Fitting a minibinder to a YhcH/YjgK/YiaL family protein

How does a small helical protein hold on to a surface built from strands and loops, where greasy side chains sit among polar and charged ones? Burying a nonpolar group pays, but every polar group buried along with it gives up water and needs a new partner. That is our problem with this target, a YhcH/YjgK/YiaL family protein from Bacillales, or possibly one domain of it.

Here is the target: MIYDKITNLDRYAFANPRLMEAVQDIQSNLREMTFATTSFTKNQITFTTSPKEEKRFEAHKKYIDIHLVLEGREYVEVSNTDCLTNLTEYDSQSDIHFGDVASEHKFTGYLENGYFLICFPEDTHLVGAHEHREVEVTKIVYKIAF

And here is the starting binder, 85 residues long: GEIPPELLADQARNLQNNPEQRKQFFAQAKKAIAKVAAKGGRMSPEERRAVAYFQELQKLYDAGAKKFSPEQLDAMLEIIKVMAQ

Predicted structure:
């Protein structure tokens, strides 16, 4: 996983050209919707956070996710898929399955404006949560074919 | 290259569930389809379908439609494929 300031994106040189196109879109067009690309999808969503105890870890097999909060903040946890237990059946249409991480081998914190979170397929993540109070979040999610 | 089918499926789910995403789709597609239609007789079969699909979808959207059938979402995906060329 990669967690960093958006202003540091120019330090990254990924070998995956589709991922580099998404990075360039973040730098130049973040708040504009982008439909006409073969490299990634870009979706802006608005939602109210849920208590972290009601959320499960999700994992993807086919996509890299980039999460960027525009307004509000969300509590997030990231671990490795090797730590997943109680896996649901994989939904190939949504490219998703869910599980639990009982291990303390995880990174936790809040994702807010000015930062990005890149999750590769092995980076299982719990997102859209809060610890104490619900908040309305506006975020952009990129999905890049791995 | 071609947009992977799984990315298109994710795009369709977001178009169905996200009003701002729909608004931006129709705004961007209108511009792209106008450029495609200007080709006239030089349009490919895929481009002709995309122009026809957009004309029908835009009528529904302008009339206030907020939910779309699976076939209508597939038509939006065909338009996105043409936009990606």
């Amino acid at each position: 996983m990669i967690y960093d300031k958006i202003t540091n994106l120019d330090r990254y040189a990924f070998a995956n050209p589709r991922l580099m196109e998404a990075v360039q879109d973040i730098q130049s067009n973040l708040r504009e919707m982008t439909f006409a690309t073969t490299s990634f999808t870009k979706n802006q969503i608005t939602f109210t956070t849920s208590p972290k105890e009601e959320k499960r870890f999700e994992a993807h097999k086919k996509y890299i996710d980039i999460h960027l909060v525009l307004e509000g903040r969300e509590y997030v946890e990231v671990s490795n898929t090797d730590c997943l237990t109680n896996l649901t059946e994989y939904d190939s249409q949504s490219d998703i399955h869910f599980g639990d991480v009982a291990s303390e081998h995880k990174f936790t914190g809040y994702l807010e404006n000015g930062y990005f979170l890149i999750c590769f397929p092995e980076d299982t993540h719990l997102v859209g949560a809060h610890e104490h109070r619900e908040v309305e979040v506006t975020k952009i999610v990129y999905k890049i074919a791995f | 290259g071609e947009i992977p089918p799984e990315l298109l499926a994710d795009q369709a789910r977001n178009l169905q569930n996200n009003p701002e995403q729909r608004k931006q789709f129709f705004a961007q597609a209108k511009k792209a389809i106008a450029k495609v239609a200007a080709k006239g007789g030089r349009m490919s079969p895929e481009e002709r379908r995309a122009v026809a699909y957009f004309q029908e979808l835009q009528k529904l959207y302008d009339a206030g439609a907020k939910k779309f059938s699976p076939e209508q979402l597939d038509a939006m995906l065909e338009i996105i494929k043409v936009m990606a060329q």

Every structure and effect I describe comes from computer prediction, not from measurement. Each mutant is built on the best design so far, which I call the reference, and is compared with it. Edits always refer to the binder.

We begin with Glu2→Arg + Phe25→Ile, in the opening loop and helix 2. The starting binder has no reliable placement on the target, so neither old residue has known partners. This mutant's affinity is estimated to be lower than that of the reference. It finds no definite position either, so contacts cannot explain the drop, and we keep the starting design.

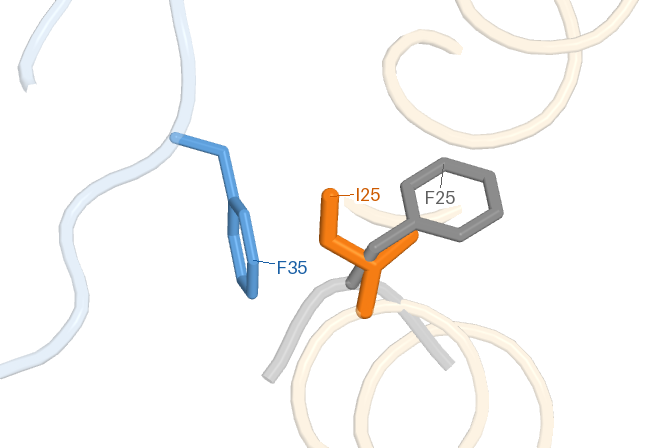
Phe25→Ile near the target's Phe35, with the old side chain gray, the new one orange and target residues blue, as in all the close-ups. Each close-up shows one of several predicted models, with close polar atoms joined by dashes; the text counts only contacts that most of the models share.

Next comes Arg13→Asn + Gln24→Leu, in helices 1 and 2, again with no trustworthy contacts beforehand. The model suggests that the pair leaves affinity about where it was. The placement remains uncertain, and neither edit is kept.

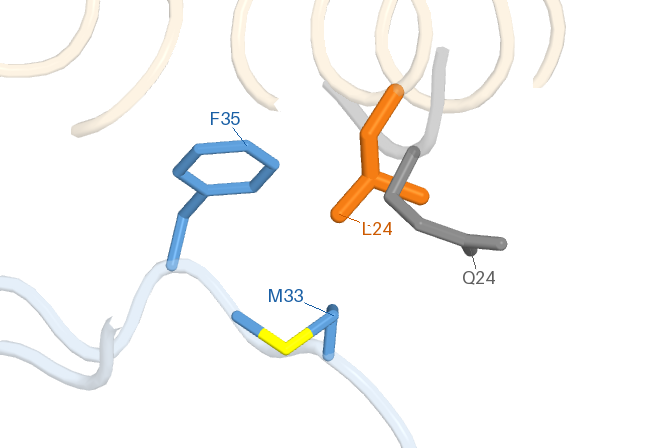
Gln24→Leu with the target's Met33 and Phe35.

Now take Asn18→Tyr + Glu20→Asn, in the loop after helix 1 and in helix 2, where the old residues likewise have no assignable partners. Adding these edits should make binding tighter, the model predicts. A defined complex appears, with Tyr18 against the target's Ile45 and Asn20 grazing its Gln44. An aromatic ring covering a nonpolar strand residue is a plausible anchor, though this mutant cannot separate the two edits. Both enter the reference.

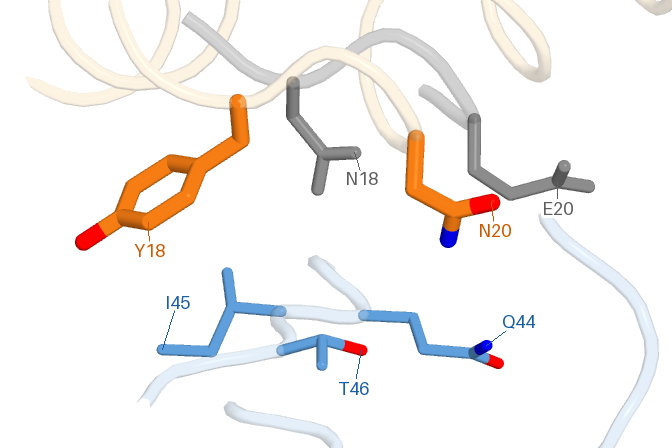
Asn18→Tyr + Glu20→Asn beside the target's Gln44, Ile45 and Thr46.

Gln21→Phe changes a helix 2 residue that lies against the target's Phe35 and Asn43 and hydrogen-bonds to Asn43 and the backbone of Gln44. As far as predicted binding goes, the edit is strongly beneficial. Phe21 keeps the contact with Phe35 and Asn43 while giving up the hydrogen bonds. The binder's Asn20 now rests against the target's Ile45 and bonds to the backbone of Gln44 and Thr46. My reading is that the ring buries Phe35 better while a neighbor takes over the polar work. We carry Phe21 forward.

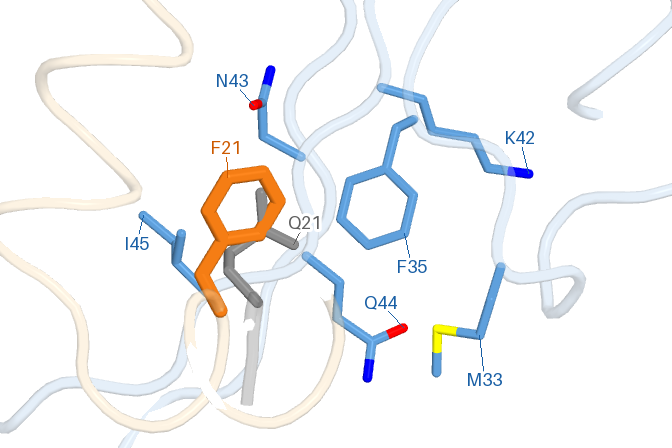
Gln21→Phe among the target's Phe35, Asn43 and Gln44.

Arg13→Ala shortens a helix 1 side chain that brushes the target's Tyr63 and Ser94. The mutant's affinity is estimated to be lower than the reference's. Alanine makes no lasting contact, and the binder's Ile3 also loses the target's Ala36. Perhaps even a light touch from the long arginine helps seat the helix. Arg13 stays.

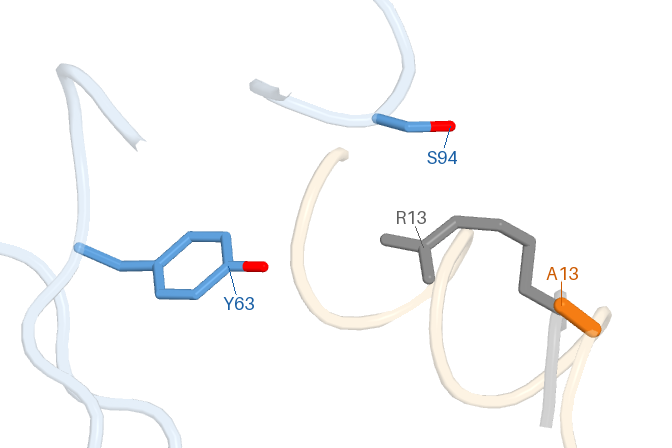
Arg13→Ala opposite the target's Tyr63 and Ser94.

Tyr18→Ser replaces the ring that, in the current reference, covers the target's Ile45 and Phe47. The model suggests that this leaves affinity far lower than before. The binder no longer has a dependable position. With position 18 changed alone, we have good grounds to infer that this patch needs a large side chain to cover it, and we retain tyrosine.

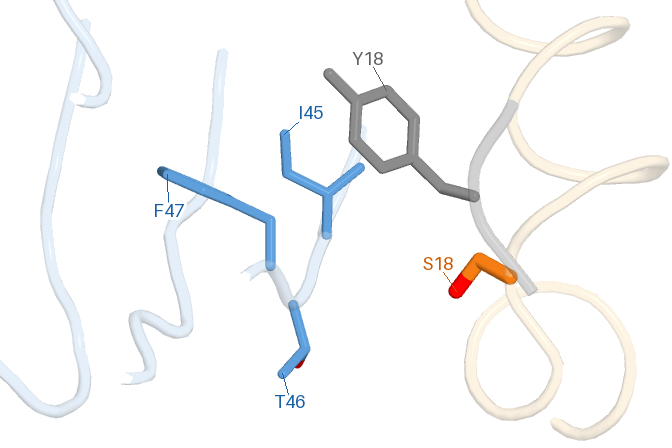
Tyr18→Ser with the target's Ile45, Thr46 and Phe47.

Leu7→Lys alters a helix 1 residue nestled against the target's Thr41, Tyr63 and Lys143. Adding it is expected to make binding much weaker. The model cannot place this mutant with confidence. Lysine would bring a positive charge into a snug spot beside Lys143, which is probably costly, and the reference stands.

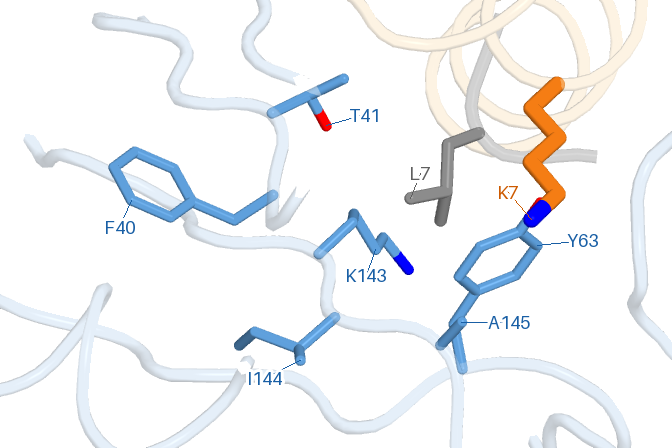
Leu7→Lys among the target's Thr41, Tyr63 and Lys143.

Next door is Glu6→His, where the glutamate lies against the target's Lys62 and Asp95. For binding, the edit is predicted to be beneficial. Histidine keeps those neighbors, adds contact with Tyr63 and hydrogen-bonds to the backbone of Lys62. A ring that can both pack and donate a hydrogen bond seems to suit this spot, and removing a negative charge beside Asp95 may help too. His6 joins the reference.

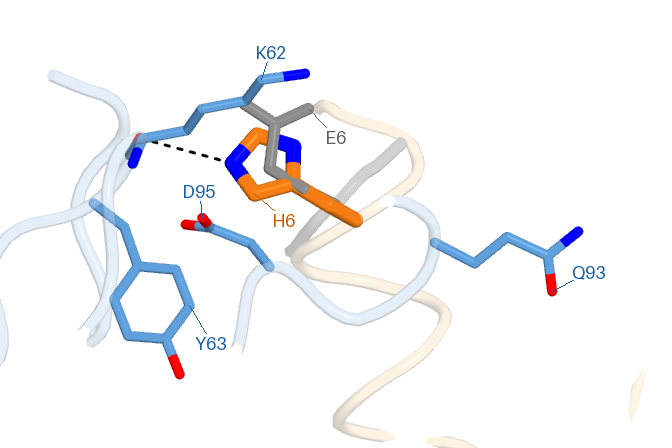
Glu6→His with the target's Lys62, Tyr63 and Asp95.

Glu2→Gln removes a charge from the opening loop, where the side chain only skims the target's Thr38. This mutant's estimated affinity is close to that of the reference. Glutamine skims Thr38 in the same way, so the charge appears to matter little at this fringe. We keep Glu2.

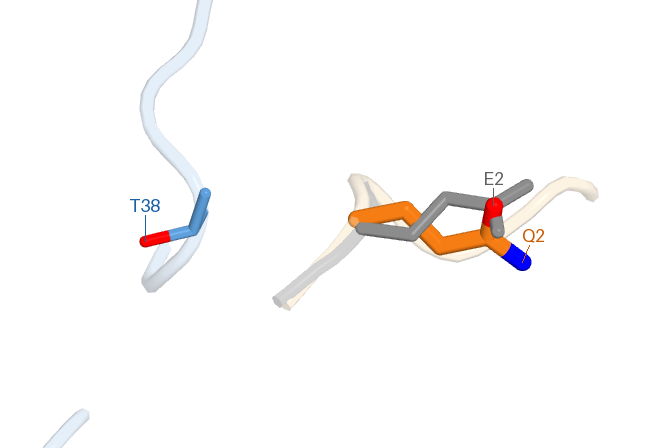
Glu2→Gln near the target's Thr38.

Asn14→Glu changes a helix 1 residue that hydrogen-bonds to the target's Asn43. The model suggests that affinity stays roughly where it was. Glutamate loses that bond and makes only glancing contact with Asn43, Ile45 and Lys143. Elsewhere, the binder's Ile3 gains the target's Thr37, Gln11 gains Phe35, and Leu7 trades Thr41 for Ala145. The gains and losses may simply cancel, and Asn14 remains.

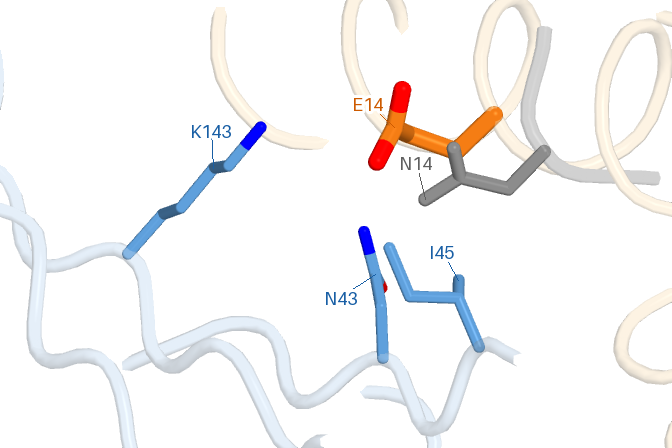
Asn14→Glu with the target's Asn43, Ile45 and Lys143.

With Leu7→Glu, we put a negative charge where leucine meets the target's Thr41, Tyr63 and Lys143. By prediction, this should make binding much weaker. No reliable complex emerges. You might have hoped for a salt bridge to Lys143, but both charges fare badly here, which suggests that losing the nonpolar fit matters more than the sign. The edit is dropped.

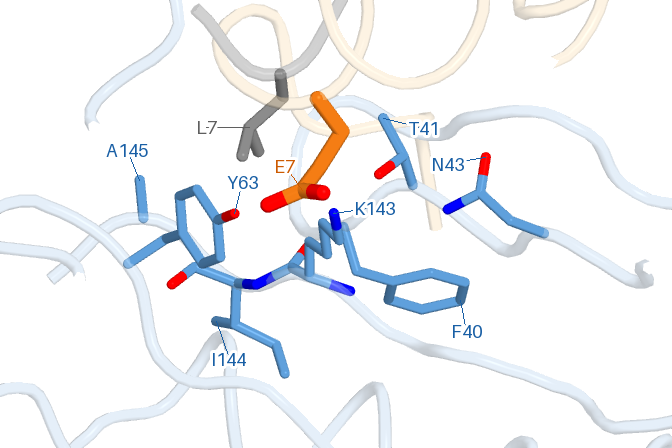
Leu7→Glu overlaid on the reference's pose, with the target's Thr41, Tyr63 and Lys143.

Ala9→Leu enlarges a helix 1 residue that just reaches the target's Gln93. In terms of computed binding, the edit is severely detrimental. The binder's position becomes uncertain. So faint a contact does not explain so large an effect, although leucine may crowd the Gln93 loop or disturb the binder itself. We stay with alanine.

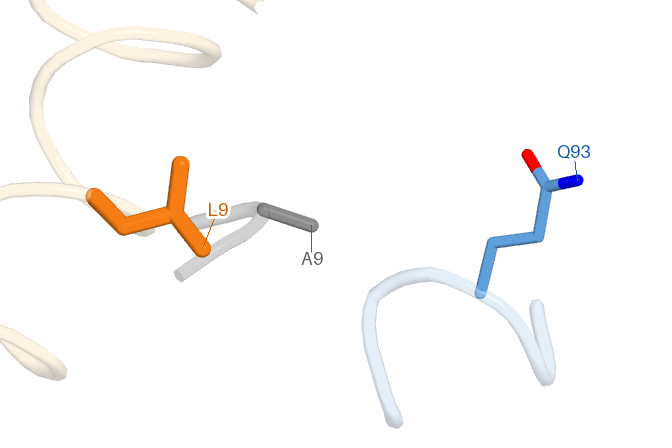
Ala9→Leu overlaid on the reference's pose, beside the target's Gln93.

Leu7→Ile swaps in an isomer at the site formed by the target's Thr41, Tyr63 and Lys143. The mutant's affinity is estimated to be far below the reference's, and its placement is unreliable. Being nonpolar is apparently not enough. Isoleucine branches closer to the backbone and is less at home in a helix, so shape probably counts as well. Leucine is retained.

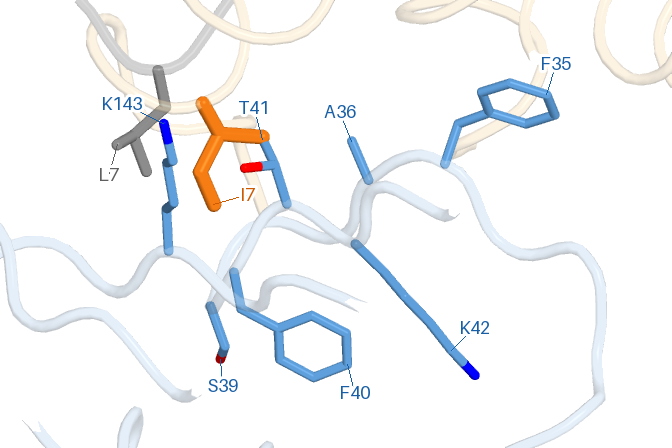
Leu7→Ile overlaid on the reference's pose, with the target's Phe40, Thr41 and Lys143.

Leu7→Asn offers the same target residues, Thr41, Tyr63 and Lys143, a neutral polar side chain. The model suggests that it leaves affinity far lower than before, again without a settled complex. Asparagine branches where leucine does, but ends in an amide. Taken together, the substitutions imply that this site needs both leucine's shape and its nonpolar surface. The reference is unchanged.

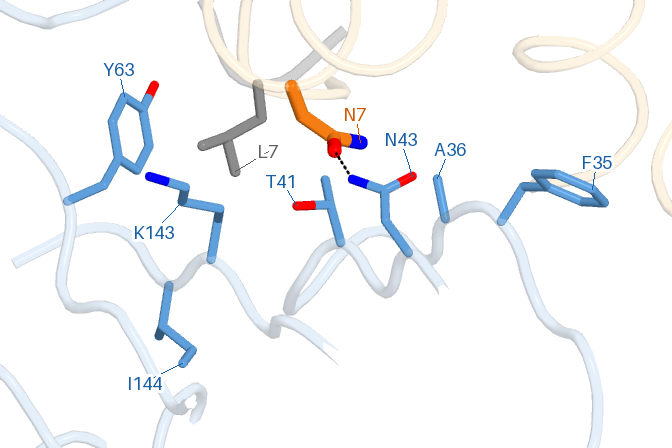
Leu7→Asn among the target's Thr41, Tyr63 and Lys143.

Consider Asn20→Gly + Phe21→Tyr. In this reference, Asn20 rests on the target's Thr46, and Phe21 on Phe35 and Asn43. Adding the pair is predicted to make binding much weaker. Glycine holds no steady contact, while tyrosine keeps the old partners and reaches Met33. The whole binder shifts: Ile3 moves from the target's Ala36 to Thr38, His6 from Asp95 to Ala145, and Leu7 from Lys143 to Phe40. Glycine may loosen helix 2, or the new hydroxyl may fit poorly. We cannot tell which, and we keep neither edit.

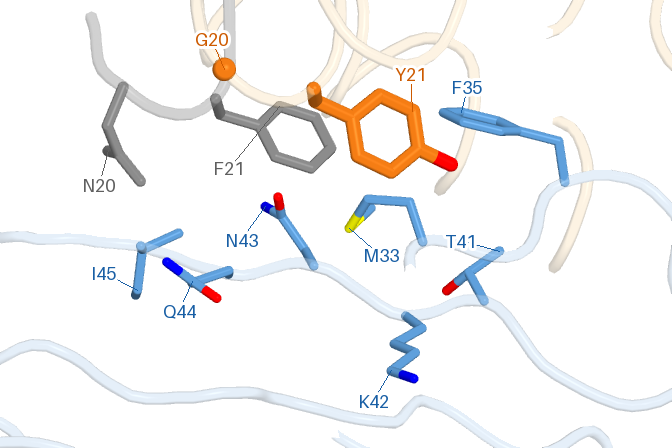
Asn20→Gly + Phe21→Tyr with the target's Met33, Phe35, Asn43 and Gln44.

Phe21→Asn puts a small amide in place of the ring lying against the target's Phe35 and Asn43. For predicted binding, this is detrimental. Asn21 hydrogen-bonds to Asn43 and the backbone of Gln44, much as glutamine did, but leaves Phe35. The binder's Gln11 loses its bond to the Phe35 backbone and its contact with Thr41, and Asn14 loses its bond to Asn43. Both amides trail phenylalanine, so nonpolar contact seems worth more here than their hydrogen bonds. Phe21 stays.

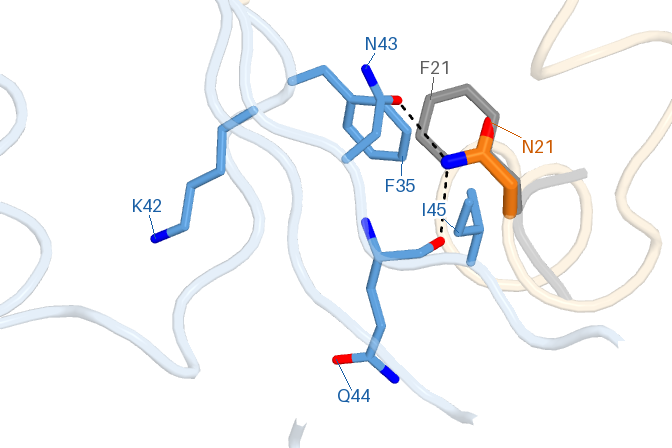
Phe21→Asn with the target's Phe35, Asn43 and Gln44.

The best design overall therefore carries Glu6→His + Asn18→Tyr + Glu20→Asn + Gln21→Phe. It is predicted to bind far better than the start, with a confidently modelled interface.

Its sequence is: GEIPPHLLADQARNLQNYPNFRKQFFAQAKKAIAKVAAKGGRMSPEERRAVAYFQELQKLYDAGAKKFSPEQLDAMLEIIKVMAQ

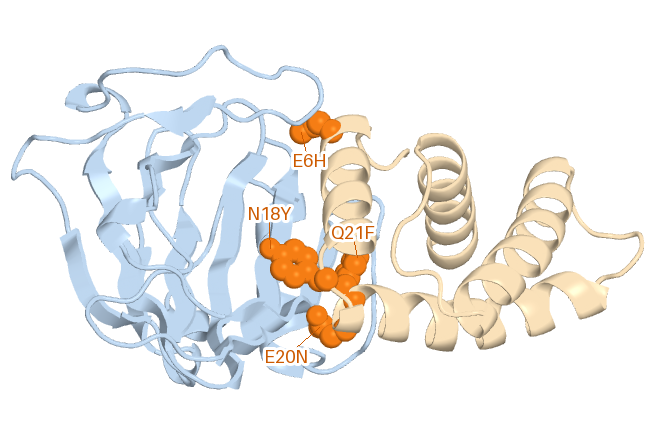
The whole final complex, with the target pale blue, the binder pale orange and the side chains that differ from the start as orange spheres.

So what does this target want from a binder? The predictions favor leucine specifically at position 7, against the target's Thr41, Tyr63 and Lys143, a large aromatic side chain at 18 over Ile45, and phenylalanine at 21 against Phe35. The binder's Gln24, Phe25, Gln28, Ile80 and Met83 extend that cover over the target's Met33 and Phe35, though none was tested alone.

Around these anchors, the predictions favor polar groups with partners: histidine at 6 for the backbone of the target's Lys62, and a long arginine at 13, which in the final model bonds to Ser94. That model also pairs the binder's Asp10 with Lys143 and Gln11 with Asn43 and the Phe35 backbone, and rests Asn20 on Thr46, though their separate worth is unknown. Positions 2 and 14 tolerate the polar swaps tried there alone. The predictions argue against charge, an amide or a beta branch at 7, bulk at 9, trimming 13 or 18, amides at 21, and glycine at 20 combined with tyrosine at 21.